A tryptophan sits at the heart of this site, in a strand just after two glycines and just before an isoleucine and a glutamate. It belongs to the target, a Uma2-family endonuclease from *Sphingomonas* with a restriction endonuclease fold. The binder is a 72-residue miniprotein. Structures and outcomes alike are computed: each verdict rests on a model's view of the interface, not on an assay.

Target sequence: MASDPHYRLLTAEEFLQIDFGADMKAELDNGVIRMMAGGTREHSRVQVNLTAFVRSALRGSGCTPYGSDMAVRTQDRSVRYPDLTIDCGAPGDRPDDLTLSDPRVIIEILSPSTRHFDLTVKKDEYRALNSVDTLAFVDADAEALSVHQRIEGGWIETLFSTSLDLVIPSLGLTIPHAEIFARD

Starting binder sequence: MEKLLDFVSNGLADFLKSGGFEFNSENVSIRRLSDTRALVSMRVKYKGEPTTLTAIATLEDGEPFLRILKIE

Modelled complex:
């Protein structure tokens, strides 16, 4: 972004109305537009594996996985586009909504350039959303995941592991580690 | 500390069971580090293999957190 000290801060509402065009993707970070880079082949493979598994497992449940084109408003001036969000809907949802109303599970597939930001700033933002009960960070290169699960009055965090399945208790769903990183 | 110890002793069972861990409460070791922190070591089975979980349990603004540092 520009180094101009007069760069204007945006609200989430203002940001969501901006048309960035087909070749640009951005998120809003505390009022400041942040351009997003495209993913690698490995990032895309993990995203497709997760989406396919979850979509099939949740058929008929009322809960649906959404990709990185659907926004989650995390603060008055922050809008994020997680790689996968499981949303269970709310009364009043419309097909042309720009944000998800009931995000229950958020999964981010890490890239090296944004890893620290995701594991600190975004983690705290997602944990602050009352609807979110499971938050996962996936390292495609290491084939590892870190999972945060909401419990009564607190959270349990598992640091990155190459052997654990992604368990989503609120949906009765377990995504086997091998399915996340499957190559065929 | 009482809230933290209750969380460690009673609050983790459902998490571990849902995660596919087999454990016995006798295999949980809790070492108090301060009024708001404890070191937790748990000997469990995961997918049939003996596994040790090492974690730090904390109270932050009165709410419990468990950070599982190591699974070996």
């Amino acid at each position: 972004m520009a180094s101009d000290p007069h760069y204007r801060l945006l609200t989430a509402e203002e940001f969501l109305q901006i048309d960035f065009g087909a070749d640009m993707k951005a998120e809003l970070d505390n009022g400041v537009i942040r351009m997003m880079a495209g993913g690698t082949r490995e990032h895309s493979r993990v995203q497709v594996n997760l989406t396919a598994f979850v979509r099939s497992a949740l058929r008929g449940s009322g809960c649906t996985p959404y990709g990185s084109d659907m926004a989650v408003r995390t603060q008055d001036r922050s809008v994020r586009y997680p790689d996968l969000t499981i949303d269970c809907g709310a009364p009043g949802d419309r097909p042309d909504d720009l944000t998800l109303s009931d995000p229950r599970v958020i999964i981010e597939i890490l890239s090296p350039s944004t890893r620290h930001f995701d594991l600190t700033v975004k983690k705290d933002e997602y944990r602050a959303l009352n609807s979110v009960d499971t938050l996962a960070f996936v390292d495609a290169d290491a084939e590892a995941l870190s999972v945060h699960q909401r419990i009564e009055g607190g959270w349990i965090e598992t640091l990155f592991s190459t052997s654990l399945d992604l368990v989503i208790p609120s949906l009765g769903l377990t995504i086997p580690h091998a399915e996340i990183f499957a190559r065929d | 500390m009482e809230k933290l110890l209750d969380f460690v002793s009673n609050g983790l069972a459902d998490f571990l069971k849902s995660g596919g861990f087999e454990f016995n409460s006798e295999n949980v070791s809790i070492r108090r580090l301060s009024d708001t922190r404890a070191l937790v070591s748990m000997r469990v089975k995961y997918k049939g293999e003996p596994t040790t979980l090492t974690a730090i349990a904390t109270l932050e603004d009165g709410e419990p957190f468990l950070r599982i540092l190591k699974i070996e």

The tryptophan is W155 of the target, followed by I156 and E157. In the starting model, binder strand 4 (residues 63 to 71) paired with this stretch through its backbone, while F65 lay against W155 and R67 formed a salt bridge with E157. Binder helix 1 covered I151, Q149 and I156 with F7 and F15. At one end of the site, binder Y46 and K47 met target L164 and D165. Each mutant below is compared with the parent sequence, meaning the best design so far.

### Trial 1: Y46H/P64H/L66I/I68M

The mutant combined four swaps, Y46H, P64H, L66I and I68M, and was predicted to be harmless: it ranked level with the parent sequence, which was kept. Y46 had packed against target L164 and hydrogen-bonded to the backbone of D165; H46 kept only a slight touch on L164. H64 held the backbone pairing with W155 and added bonds to G153. I66 reproduced L66's contacts, while M68 gave up I156 and a backbone bond to L159. Gains and losses may have offset one another, but the swaps cannot be judged separately.

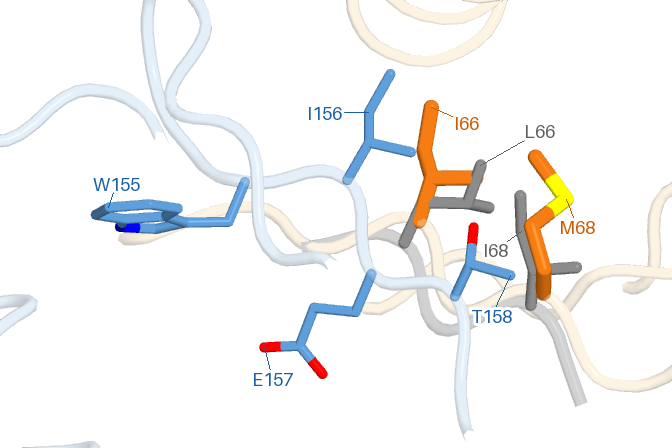
Close-up of L66I and I68M, with the old side chains gray, the new ones orange and target residues W155, I156, E157 and T158 blue. Dashes in these pictures mark polar contacts in a single prediction; some don't hold up in repeat predictions, and the text doesn't count them.

### Trial 2: S18N

The S18N mutant ranked better and became the parent sequence. S18, on helix 1, had made only marginal contact with target V167 and P169. N18 packed against P169, and F7 now also reached G153 and G154. The likely reason is size: asparagine extends further than serine and covers more of the proline.

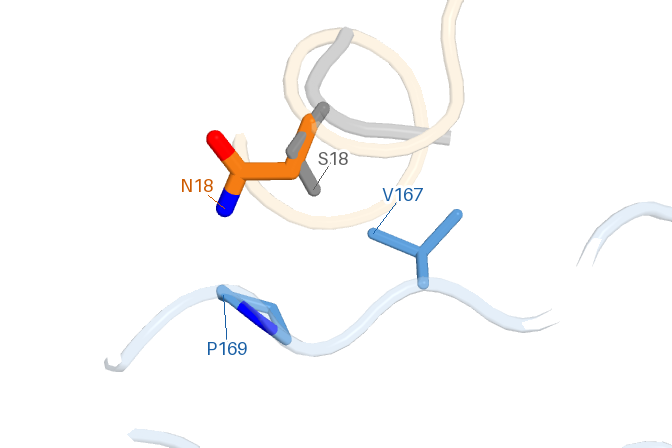
Close-up of S18N beside target residues V167 and P169.

### Trial 3: L66Y

Swapping L66 for tyrosine was predicted to diminish binding, so the parent sequence stood. Position 66 is in the middle of strand 4, where the leucine packed against target I156 and its backbone bonded to W155 and E157. Y66 kept all of that and added I151, yet F7 lost its contacts with G153 and G154. The larger ring probably crowded its neighbor on the helix.

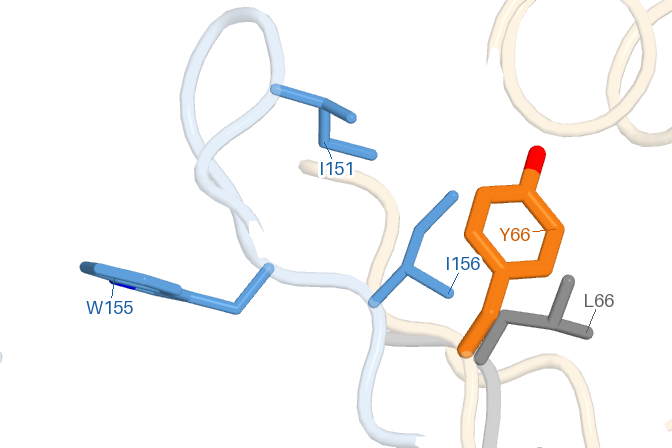
Close-up of L66Y with target residues I151, W155 and I156.

### Trial 4: L66V

At the same position, L66V gave stronger predicted binding, and the mutant was carried forward. V66 preserved the backbone bonds to W155 and E157 and still lay against I156. Around it, F7 and L12 both reached I156, and K47 gained a hydrogen bond to the backbone of S163. There were costs: F7 left G153, I68 left T158 and L69 left L159. A smaller side chain probably gave the helix room to approach I156.

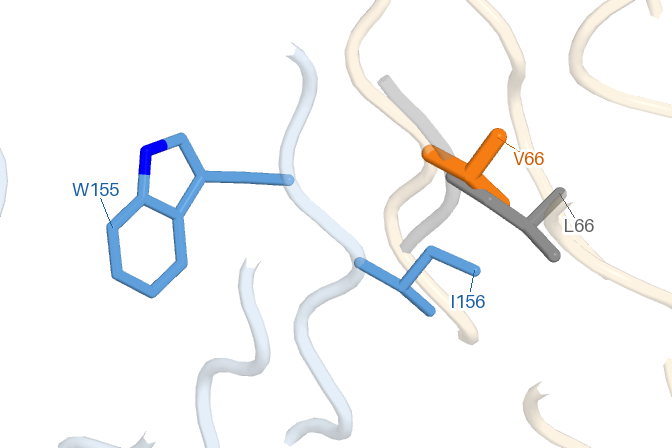
Close-up of L66V with target residues W155 and I156.

### Trial 5: F15W

The F15W swap was predicted to boost binding, and it too was carried forward. F15 faced the target from helix 1, touching Q149, I151 and I156. W15 exchanged I151 for T158 while keeping the other two, and I68 regained its own contact with T158. Tryptophan's broader aromatic surface is the probable advantage here.

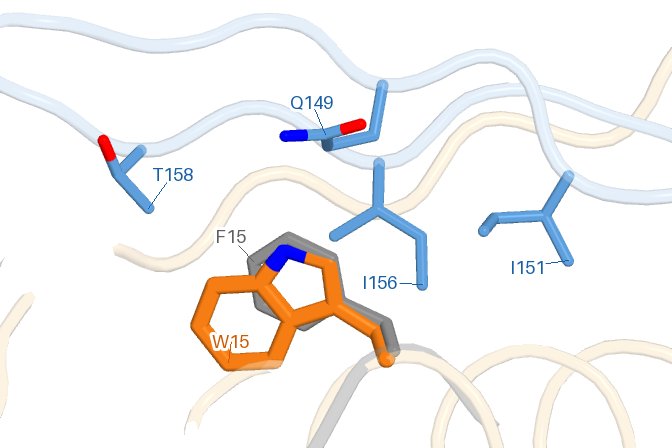
Close-up of F15W with target residues Q149, I151, I156 and T158.

### Trial 6: I68V

I68V made no real difference to the predicted ranking, and the parent sequence was retained. I68, on strand 4, had packed against I156 and T158 while its backbone bonded to E157 and L159. V68 kept both backbone bonds and the T158 contact but no longer reached I156; K47 also lost its bond to S163. The two side chains are similar in size and equally nonpolar, which may be why the change was tolerated.

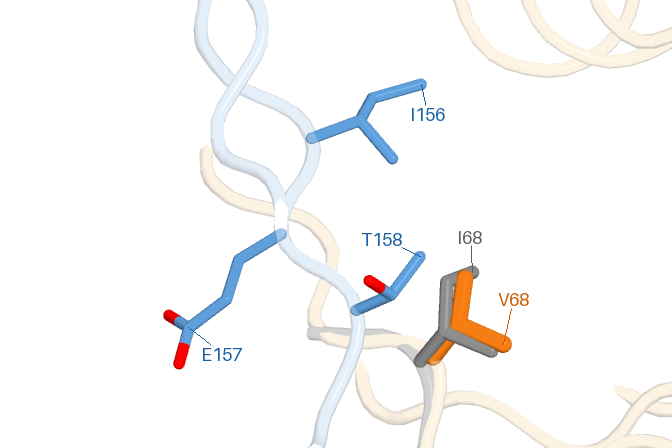
Close-up of I68V with target residues I156, E157 and T158.

### Trial 7: R67N

Predicted binding was far weaker for the R67N mutant, and the parent sequence stayed in place. R67 had formed a salt bridge with target E157 and packed against both E157 and L159, despite having the like-charged K123 nearby. Asparagine is shorter and uncharged, so it could not replace that salt bridge. The model placed the binder differently, with N67 against the target's own Y7 and V32. Loss of the charge pair probably helped to undo the original arrangement.

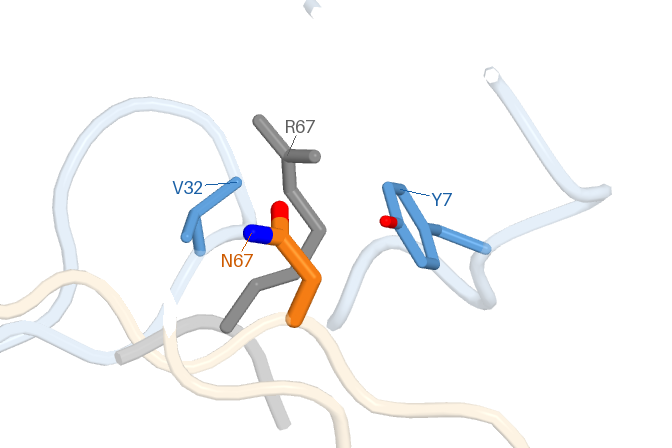
Close-up of R67N, the old binder laid onto the new pose, with target residues Y7 and V32.

### Trial 8: V66R

The V66R swap was predicted to be harmful, and the mutant was set aside. V66 had packed against I156 and paired through its backbone with W155 and E157; R66 held no lasting contact with the target. The binder shifted, F7 came away from W155 and I156, and P64 lost its backbone bond to W155. New contacts from T54 and I56 to L159 and E157 did not make up for this. A long, charged side chain was probably a poor match for nonpolar I156.

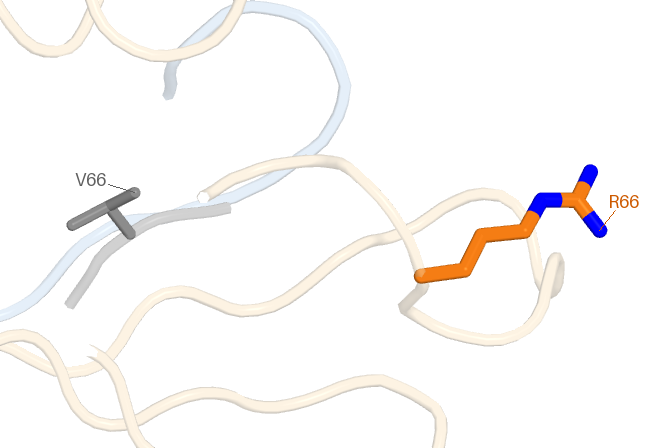
Close-up of V66R, the old binder laid onto the new pose, with no target residue near enough to be drawn.

### Trial 9: Y46P

Y46P ranked far worse, leaving the parent sequence unchanged. Y46, on strand 2, had packed against L164 while its side chain bonded to the backbone of D165. P46 did neither. The damage spread: K47 lost its salt bridge with D165 and its bond to S163, and I71 left L164. These wider losses probably mattered, since H46 had also given up the D165 bond in a mutant that held level.

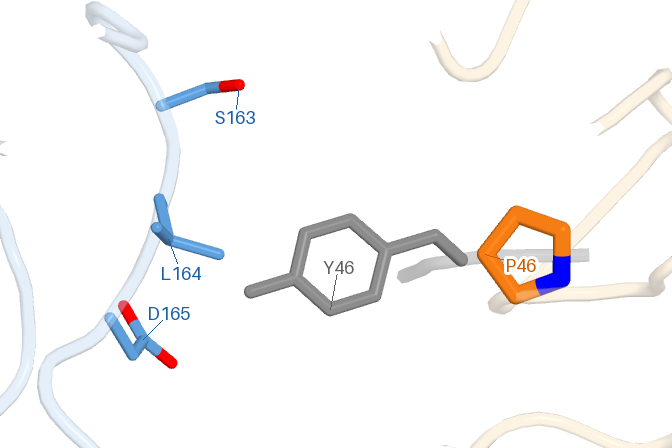
Close-up of Y46P with target residues S163, L164 and D165.

### Trial 10: R67M

With R67M, predicted binding was again far weaker, and the mutant was not kept. Methionine is a long side chain, and M67 still packed against E157, but it carries no charge and the salt bridge was gone. Contact with L159 went too, along with F7 on W155, L12 on I156 and F65 on R127. Taken with N67, this suggests that the positive charge matters here, not merely reach.

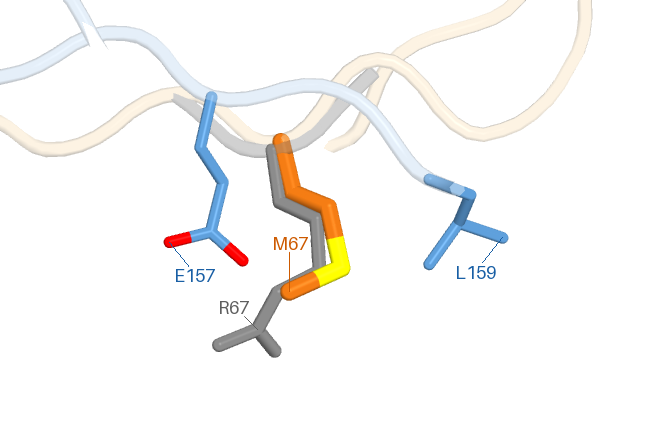
Close-up of R67M with target residues E157 and L159.

### Trial 11: D14R

The D14R mutant ranked better and replaced the parent sequence. D14, on helix 1, had made no lasting contact with the target. R14 packed against I151, although K47 lost its bond to the backbone of S163. The longer arginine probably helped by reaching a surface that aspartate could not.

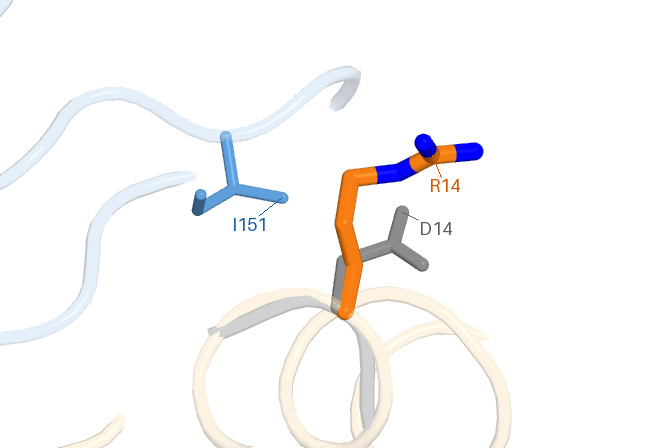
Close-up of D14R with target residue I151.

### Trial 12: D6N/F7Y/N10T/F65V

Four swaps, D6N, F7Y, N10T and F65V, together gave stronger predicted binding, and the mutant became the parent sequence. F7 had packed against the stretch from G153 to I156 and against I151. Y7 kept part of that packing and its side chain bonded to the backbones of I151, G154 and W155. V65 exchanged R127 for E157 while staying on W155, and E63 now bonded to W155. N6 touched nothing, T10 only grazed E152, and I68 lost a backbone bond to L159. Tyrosine's hydroxyl, absent from phenylalanine, plausibly helped, but the credit remains shared.

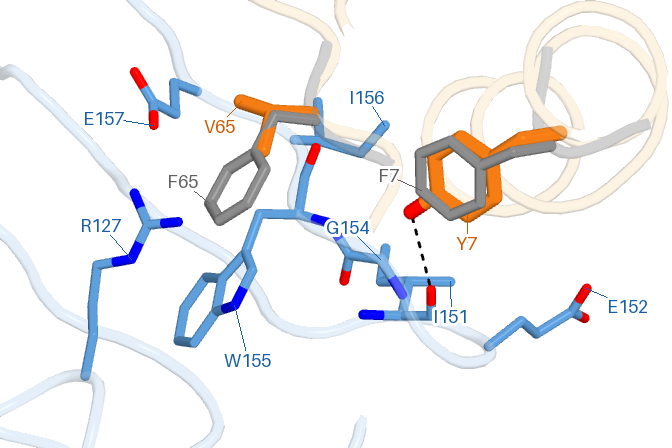
Close-up of F7Y and F65V with target residues R127, I151, E152, G154, W155, I156 and E157.

### Trial 13: P64S

P64S was predicted to be harmless, neither gaining nor losing appreciably, and the parent sequence was kept. P64, near the start of strand 4, had packed against G154 and bonded through its backbone to W155. S64 lost the packing but kept the backbone bond, while I68 recovered its bond to L159. The surviving backbone contact may explain why the smaller, polar side chain was tolerated.

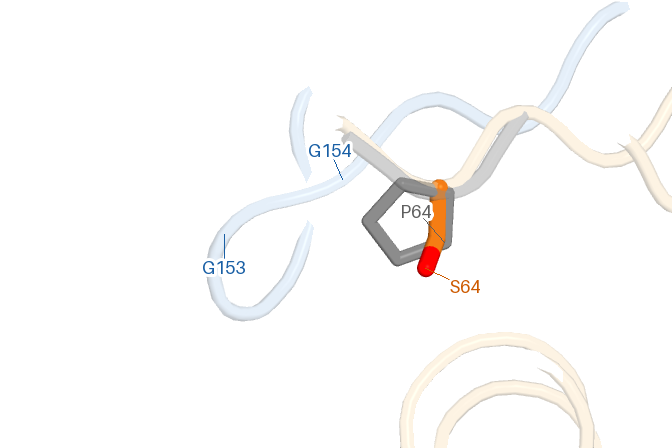
Close-up of P64S with target residues G153 and G154.

### Trial 14: L12F/R14G/W15M/E63D

The mutant carrying L12F, R14G, W15M and E63D ranked far worse and was dropped. F12 stayed on I156, but G14 lost both the packing on I151 and a salt bridge with E152. M15 kept I151 and I156 while losing a hydrogen bond to Q149 and contacts with T158 and L164. D63 no longer reached W155. The binder shifted, and Y7, N18 and V65 each lost contacts. Smaller side chains at 14 and 15 probably contributed, though no single swap can be blamed.

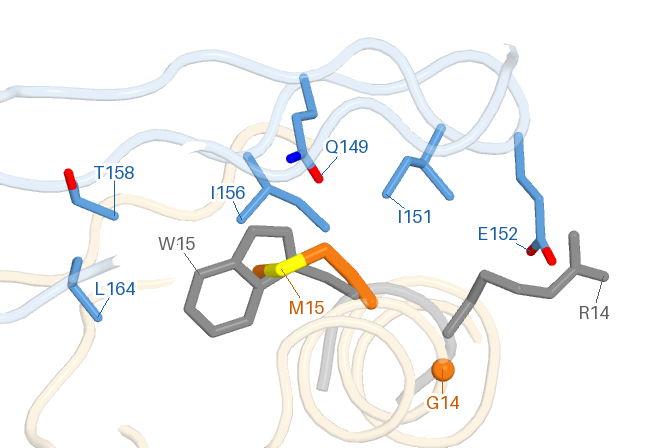
Close-up of R14G and W15M with target residues Q149, I151, E152, I156, T158 and L164.

### Trial 15: Y46F/V66P/R67K/L69F

Combining Y46F, V66P, R67K and L69F was predicted to be severely harmful, and the parent sequence stood. Before the swaps, Y46 held L164 and D165, V66 paired with W155 and E157, R67 bridged to E157, and L69 lightly touched L159. The model settled on no reliable placement for the mutant, so there are no new contacts to compare. F46 lacks the hydroxyl of Y46, which may have contributed, but the contacts cannot identify the cause.

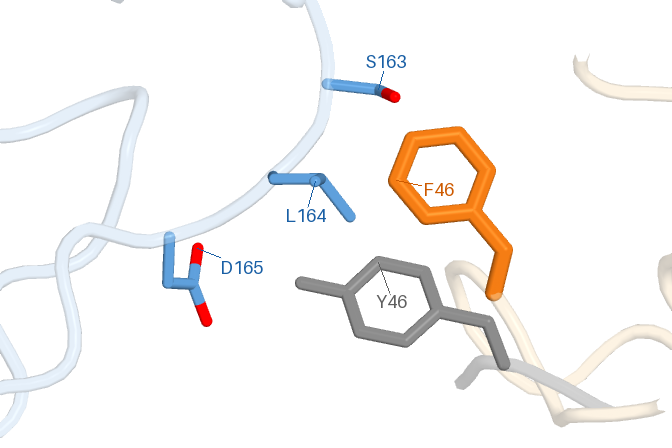
Close-up of Y46F, the variant laid onto the earlier design's pose, with target residues S163, L164 and D165.

### What this target wants from a binder

The best design overall was the D6N/F7Y/N10T/F65V mutant, which also carried S18N, L66V, F15W and D14R. Its predicted binding was far stronger than that of the starting sequence.

Best binder sequence: MEKLLNYVSTGLARWLKNGGFEFNSENVSIRRLSDTRALVSMRVKYKGEPTTLTAIATLEDGEPVVRILKIE

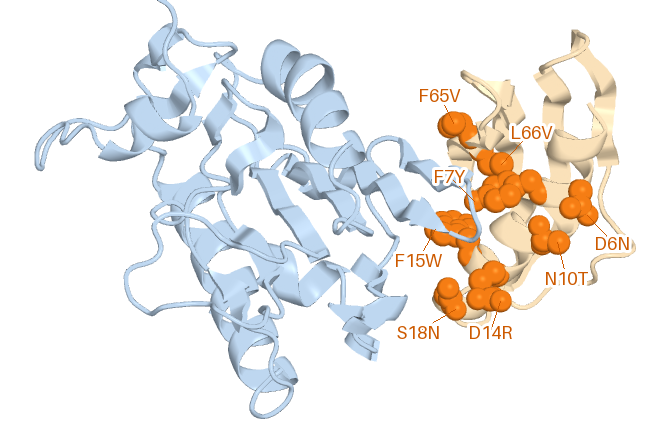
The whole final complex, target pale blue and binder pale orange, with side chains that differ from the start shown as orange spheres.

The predictions favor a strand that pairs through its backbone with W155 and E157. Within it, position 66 wants a compact nonpolar side chain: valine outranked leucine, while tyrosine and arginine ranked worse. Position 67 wants arginine opposite E157, since neutral replacements were costly; lysine was tried only in a failed combination. Position 68 accepts isoleucine or valine, and 64 tolerates serine.

On the helix, the predictions favor tryptophan at 15, arginine at 14 and asparagine at 18, which cover I156, I151 and P169 respectively. Tyrosine at 7 and valine at 65 look promising, but they arrived together. Near L164 and D165, tyrosine at 46 appears valuable and proline is best avoided; histidine was tolerated only within a group. Above all, the predictions warn against placing charge over I156 or removing it opposite E157.